Nanobody design against a Poribacteria T5 Orf172 domain protein

The site posed a problem of mixed chemistry: a binder had to cover nonpolar side chains, many of them on loops, while accommodating the asparagines and charged residues among them. The target was a bacteriophage T5 Orf172 DNA-binding domain-containing protein from Poribacteria bacterium, possibly just one domain of it, and the binder was a 113-residue nanobody. All structures and binding changes here came from a structure prediction model, and none was measured.

Target: MGSVYILTNKGMPNLVKIGYTERTAEERAEELYRDRNGRAITGVPTRFDVAHEEFCDNPKELETLIHQELNELRFNKDREFFIFPEPSEAIQKLKEVHKRQPSHANCVSSDSPWRKWTSQFLTRFSKLSNRRSPAPKEGEHL

Starting nanobody: QVQLQESGGGLVQPGGSLRLSCAASGTDLSRHLIGWYRQAPGKERELVASINKDDYLLYAESVEGRFTISRDNVKNTLYLQMNSLKPEDTAMYYCRDLYKKSWGQGTQVTVSS

In silico complex, binder last:
């Protein structure tokens, strides 16, 4: 469980950063601006803003798919930045790619069976239905 | 109807210069995010340079310091000045209006001795 996020930066007009996290997009955005000692990271002009967060069961797979879909819009081949007139266009594209995933097509109920009913491994360890509300925060460290 | 017409391509020796032009009609380049793309044989199109409505400029790492994007709002024309050309700059060059999602027909740049 996690998300694919879209970040903007006022010092980089028309660029969005698209990545994934198993924590929160806000934590990831802050890590791109300040190191663990609170010092500004010199490669970025301002704080990143979270423009959107698309929650999904497999955020790395969704990130791979959106990066492939947007490859023609990539700014510098080895970077996760993409050029758009407006961030809303990137958000719309991400939502369209997410809808095309088989796991999204199979999730027609209000709750994912895996989040609500817990997987067979989680059921073996506890009754987890009353702990479902927050998405688990998983370690994507930096 | 948006029309974009590139010109200025050709054959040039390494180290040479070319100036590409993109004349536009049916769109106002001064109000849009506009850019130059290129496509080398067997490769995907890639962004080379862009200019937005506020004259903020972006350059691909591979061309920074050698290429200069500019716009003439009176003529509604986008330019790419290409200096210190290298064989790896050989490609079809396209201008694009990223708001209208329009492409030109392309102009060929070939850098070889």
């Amino acid at each position: 469980m996690g998300s694919v996020y879209i970040l903007t930066n006022k010092g980089m007009p028309n660029l969005v950063k698209i990545g994934y996290t198993e924590r929160t997009a806000e934590e990831r955005a802050e890590e791109l601006y300040r190191d663990r000692n609170g010092r500004a990271i010199t490669g970025v002009p301002t704080r990143f803003d979270v423009a959107h967060e698309e929650f999904c069961d497999n955020p790395k797979e969704l990130e791979t798919l959106i990066h492939q879909e947007l490859n023609e819009l990539r700014f510098n081949k080895d970077r996760e930045f993409f050029i758009f007139p407006e961030p809303s266009e990137a958000i719309q594209k991400l939502k369209e790619v997410h809808k095309r995933q088989p796991s999204h097509a199979n999730c027609v109920s209000s709750d994912s069976p895996w989040r609500k009913w817990t997987s067979q491994f989680l059921t073996r360890f506890s009754k987890l239905s009353n702990r479902r509300s927050p998405a688990p925060k998983e370690g994507e460290h930096l | 109807q948006v029309q974009l017409q590139e010109s200025g391509g050709g054959l040039v020796q390494p180290g040479g210069s070319l100036r590409l032009s993109c004349a536009a009609s049916g769109t106002d380049l001064s109000r849009h995010l506009i850019g130059w793309y290129r496509q080398a044989p067997g490769k995907e199109r890639e962004l080379v340079a862009s200019i937005n409505k506020d004259d903020y400029l972006l350059y691909a790492e591979s061309v920074e310091g050698r290429f200069t994007i500019s716009r003439d709002n009176v003529k509604n024309t986008l330019y790419l000045q290409m200096n210190s050309l290298k064989p790896e700059d050989t490609a079809m060059y396209y201008c694009r209006d990223l708001y209208k999602k329009s492409w030109g027909q392309g102009t060929q740049v070939t850098v070889s001795s």

Numbering runs sequentially along each chain and follows no antibody scheme. Every swap was made in the nanobody, on the best design so far.

1. The first round tried L33→G in CDR1, where leucine lay against target N14, I83 and P85. Predicted affinity was far lower. The model could not place the variant reliably, probably because glycine left no side chain to fill the space between those residues.

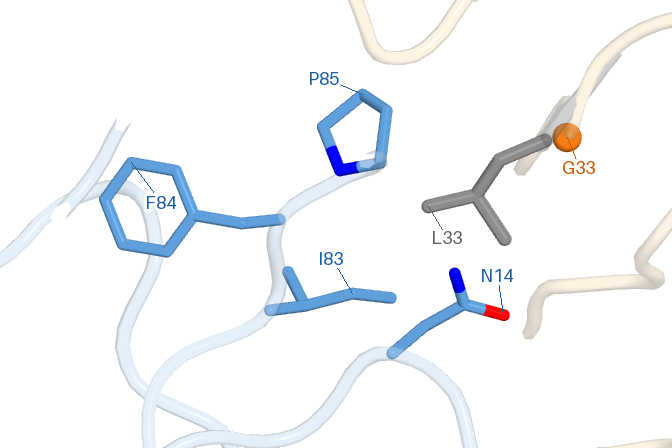
L33→G overlaid on the earlier pose near target N14, I83, F84 and P85, with the old side chain gray, the new residue orange and the target blue. The close-ups each come from a single predicted structure, whose polar contacts are dashed; the text follows the consensus of the predictions, so the two can differ.

2. L33→F put an aromatic ring in place of the same leucine, beside target N14, I83 and P85. The predicted effect was strongly negative. No dependable pose emerged, suggesting that a nonpolar side chain also needed the right size and shape here.

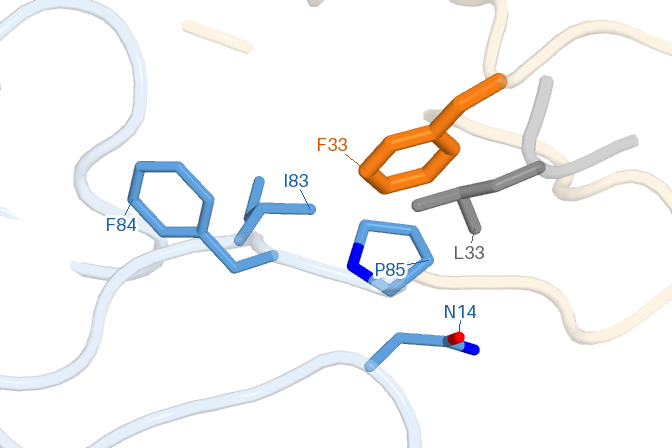
L33→F with target N14, I83, F84 and P85.

3. In CDR3, Y99→E replaced a tyrosine resting on target P85. Predicted affinity was higher, and the swap was kept. Glutamate still touched P85, so the ring appeared dispensable, but the contacts did not explain the gain.

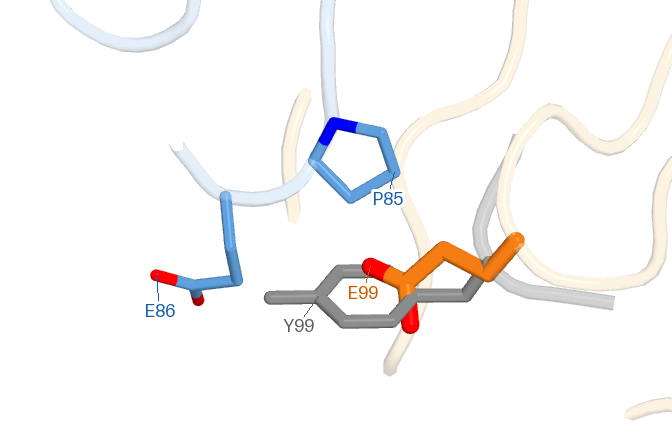
Y99→E with target P85 and E86.

4. Y59→D changed a CDR2 residue that only grazed target F75. This swap was expected to enhance affinity and was carried forward. Aspartate remained just as peripheral, while binder L98 loosened its contact with target I83. Any benefit was presumably indirect, perhaps through charge or local conformation.

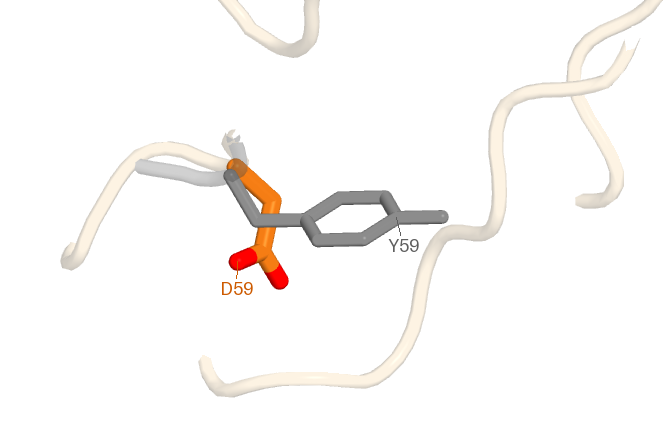
Y59→D, with no target residue near enough to be drawn.

5. L33→M exchanged the CDR1 leucine, which now touched target F84 as well as N14, I83 and P85. Predicted affinity fell sharply. Methionine retained the other contacts but missed F84. Its flexible, unbranched chain may have filled the space less snugly.

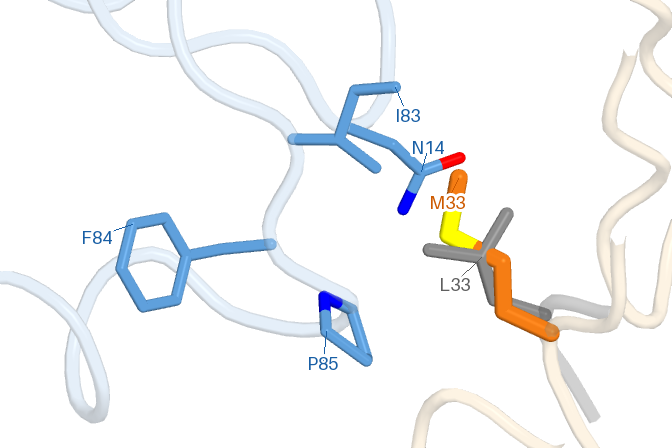
L33→M with target N14, I83, F84 and P85.

6. Y56→T shortened a CDR2 side chain that leaned on target P13. The swap was expected to reduce affinity greatly. The resulting complex was too uncertain to interpret, but aromatic rings stack well on proline, and threonine probably could not supply that surface.

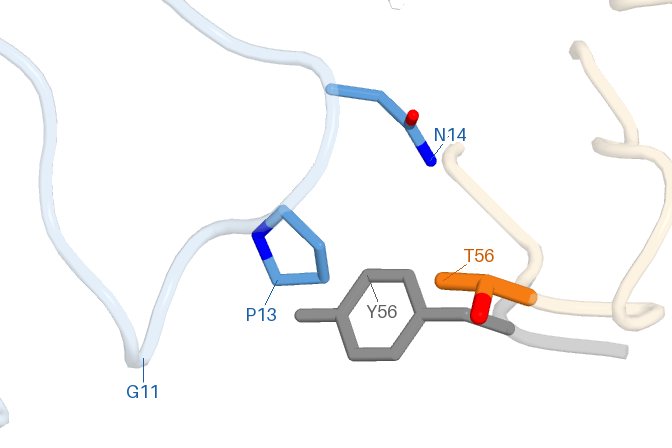
Y56→T with target G11, P13 and N14.

7. Y56→F removed only the hydroxyl from the tyrosine at target P13. Predicted affinity was about the same, and tyrosine stayed. Phenylalanine preserved the proline contact, pointing to the ring as the useful part. The tyrosine's hydrogen bond to the target G11 backbone, seen in the starting design, had already disappeared before this round.

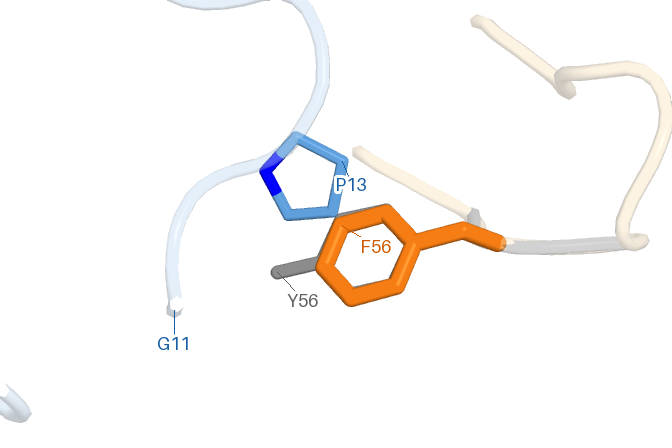
Y56→F with target G11 and P13.

8. E99→R reversed the charge of the CDR3 residue touching target P85. The predicted effect was large and negative. The model found no convincing arrangement, although nearby target E86 and E89 might have seemed good partners for arginine. Simple charge pairing did not account for this result.

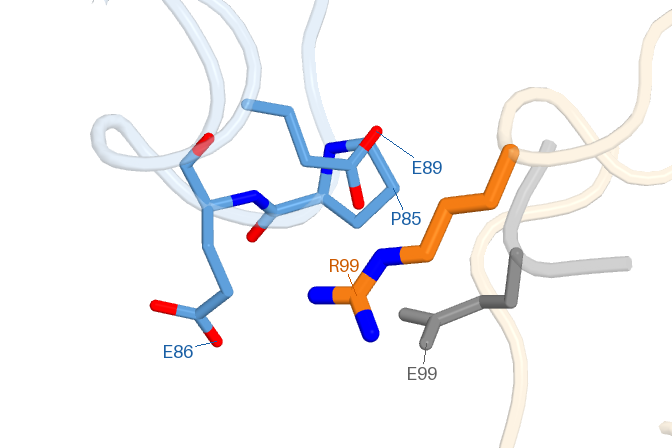
E99→R overlaid on the earlier pose, with target P85, E86 and E89.

9. I34→T altered a CDR1 residue with no consistent target contact. The predicted effect was neutral, and isoleucine was retained. Threonine made no steady contact either, which likely explained why this position tolerated a change when its neighbor L33 had not.

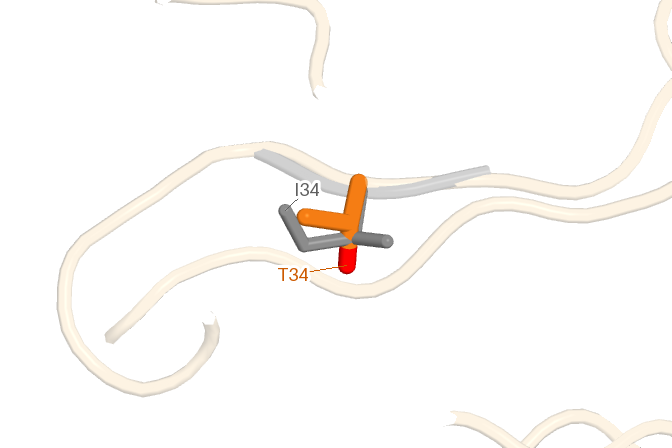
I34→T, with no target residue within drawing range.

10. N52→H replaced the CDR2 asparagine that hydrogen-bonded to target N14. Predicted affinity was much lower. No reliable pose was obtained. Histidine can also form hydrogen bonds, but its ring may have been too bulky or held its polar atoms in the wrong place.

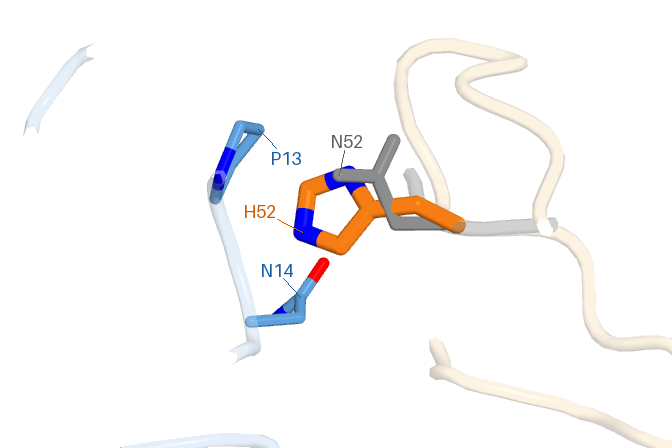
N52→H with target P13 and N14.

11. D59→K switched the charge of the residue skirting target F75. This was expected to reduce affinity, so aspartate stayed. Lysine also only brushed F75. Binder L58 and L98 gained contact with target I83, but binder R45 lost a salt bridge to target E72, and binder E61 no longer nestled against target N76. Those distant losses may have outweighed the gains.

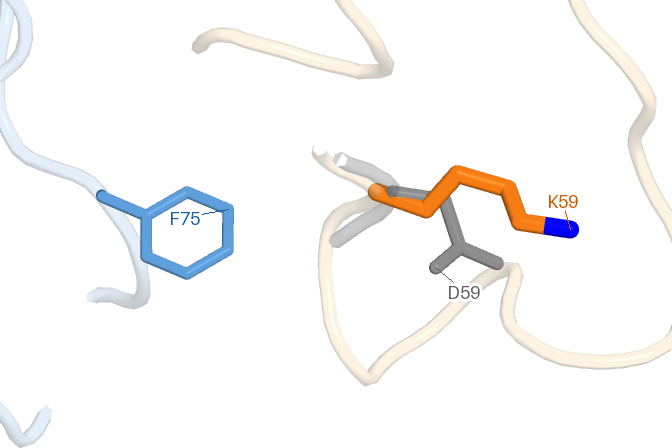
D59→K with target F75.

12. L98→F enlarged a CDR3 side chain that made only glancing contact with target L73, I83 and P85. The predicted effect was positive, and this became the best design so far. Phenylalanine settled against all of them, probably filling space that leucine had left open. Binder framework residues Y37 and W103 also came against target E72, while the salt bridge from binder K101 to target E89 was lost.

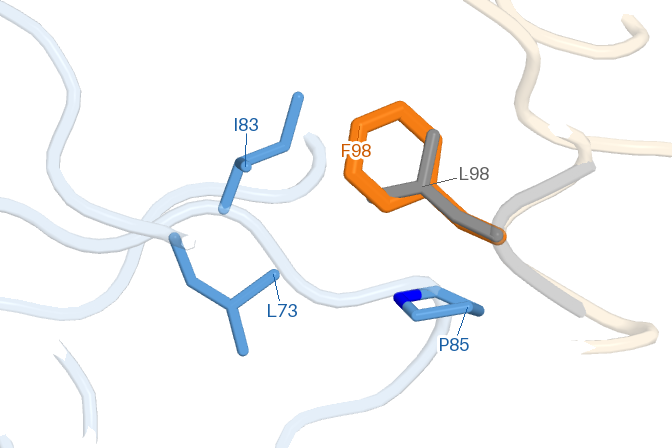
L98→F with target L73, I83 and P85.

13. N52→L substituted a similarly sized nonpolar residue for the hydrogen-bond partner of target N14. Predicted affinity dropped steeply. Leucine touched target N14, L15 and I83, and binder K53 gained a backbone hydrogen bond to N14. However, binder L33 lost target I83 and F84, binder F98 lost target P85, and binder E61 approached the like-charged target D78. Losing the amide seemed to unsettle the surrounding interface.

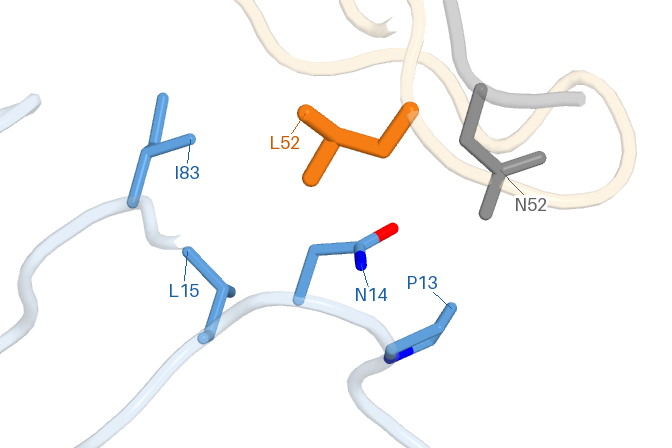
N52→L with target P13, N14, L15 and I83.

14. L33→P introduced a rigid ring where leucine met target N14, I83, F84 and P85. A large reduction in affinity was predicted. The pose shifted, and proline reached only N14 and P85, while binder L47 picked up target F75. Proline's short reach or its backbone constraint could have been responsible.

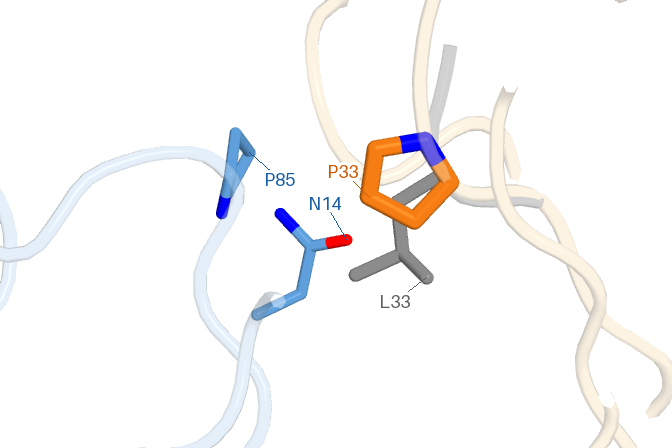
L33→P with target N14 and P85, the old binder overlaid on the new pose.

15. L58→M changed the CDR2 leucine lying across target L15 and F75. Predicted affinity was essentially unchanged, so leucine remained. Methionine kept those contacts and added target I83. This patch apparently accepted either nonpolar shape, with no evident reward for the extra reach.

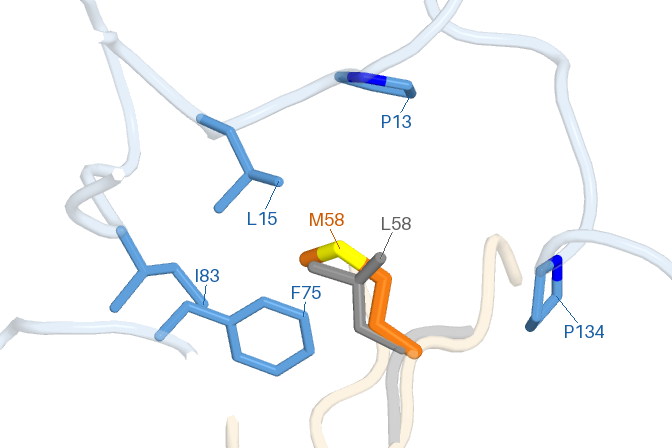
L58→M with target P13, L15, F75, I83 and P134, the old binder overlaid on the new pose.

16. S50→E lengthened and charged a CDR2 residue that lightly touched target I83. The predicted effect was severely negative. The model gave no trustworthy placement. A carboxylate here would probably have been crowded against nonpolar surface and deprived of water.

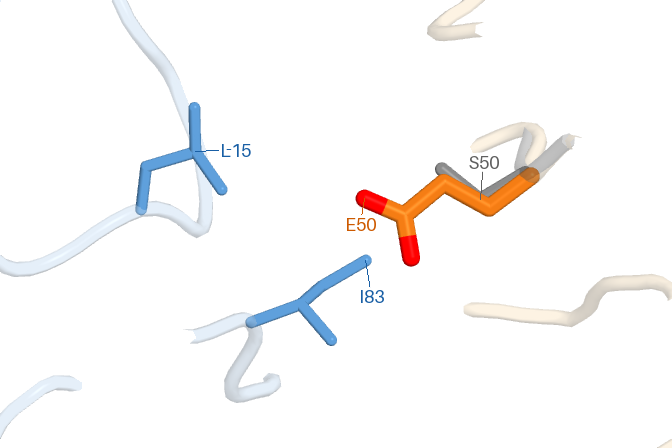
S50→E overlaid on the earlier pose, with target L15 and I83.

17. N52→Y put a large aromatic side chain in place of the asparagine bonded to target N14. Predicted affinity was far lower, and the pose was uncertain. As with histidine and leucine, the likely cost was the loss of a compact amide suited to N14.

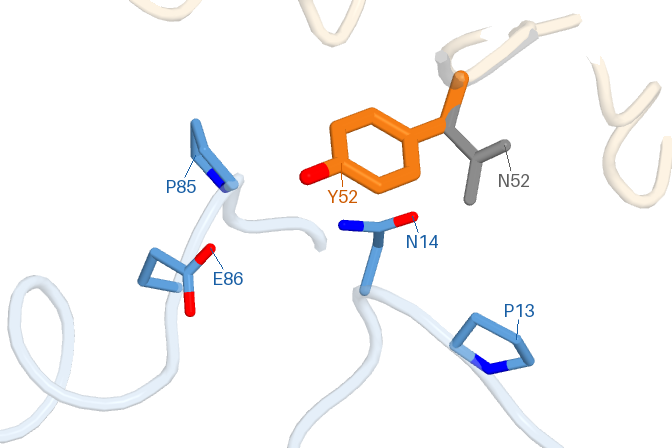
N52→Y overlaid on the earlier pose, with target P13, N14, P85 and E86.

The best design overall came from round 12 and carried Y59→D, L98→F and Y99→E. Its predicted affinity was far higher than that of the starting nanobody, and its interface was modelled with confidence.

Final nanobody: QVQLQESGGGLVQPGGSLRLSCAASGTDLSRHLIGWYRQAPGKERELVASINKDDYLLDAESVEGRFTISRDNVKNTLYLQMNSLKPEDTAMYYCRDFEKKSWGQGTQVTVSS

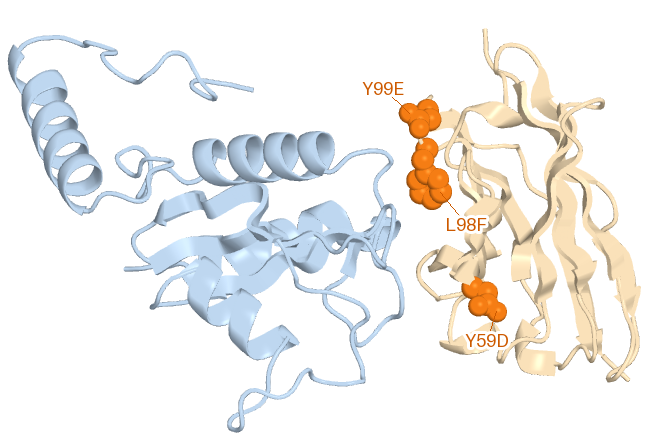
The final complex, with the target pale blue, the binder pale orange and the side chains that differ from the start as orange spheres.

The predictions favored a closely fitted nonpolar center around target I83 and P85, with leucine at binder position 33 and phenylalanine at 98, the latter also reaching target L73. Beside it, they favored asparagine at binder 52 for target N14, an aromatic ring at 56 for target P13, and leucine or methionine at 58 for target L15 and F75. Acidic residues were preferred at binder 59 and 99 for unclear reasons, even though E99 sat near the like-charged target E89.

The binder's framework supplied further contacts that no swap tested directly: L47 with target I83, E44 with target N71, Y37, R45 and W103 with target E72, and E61 with target N76 and R79. The predictions argued against replacing binder L33 or N52, losing the ring at 56, putting glutamate at 50, or using positive side chains at 59 and 99.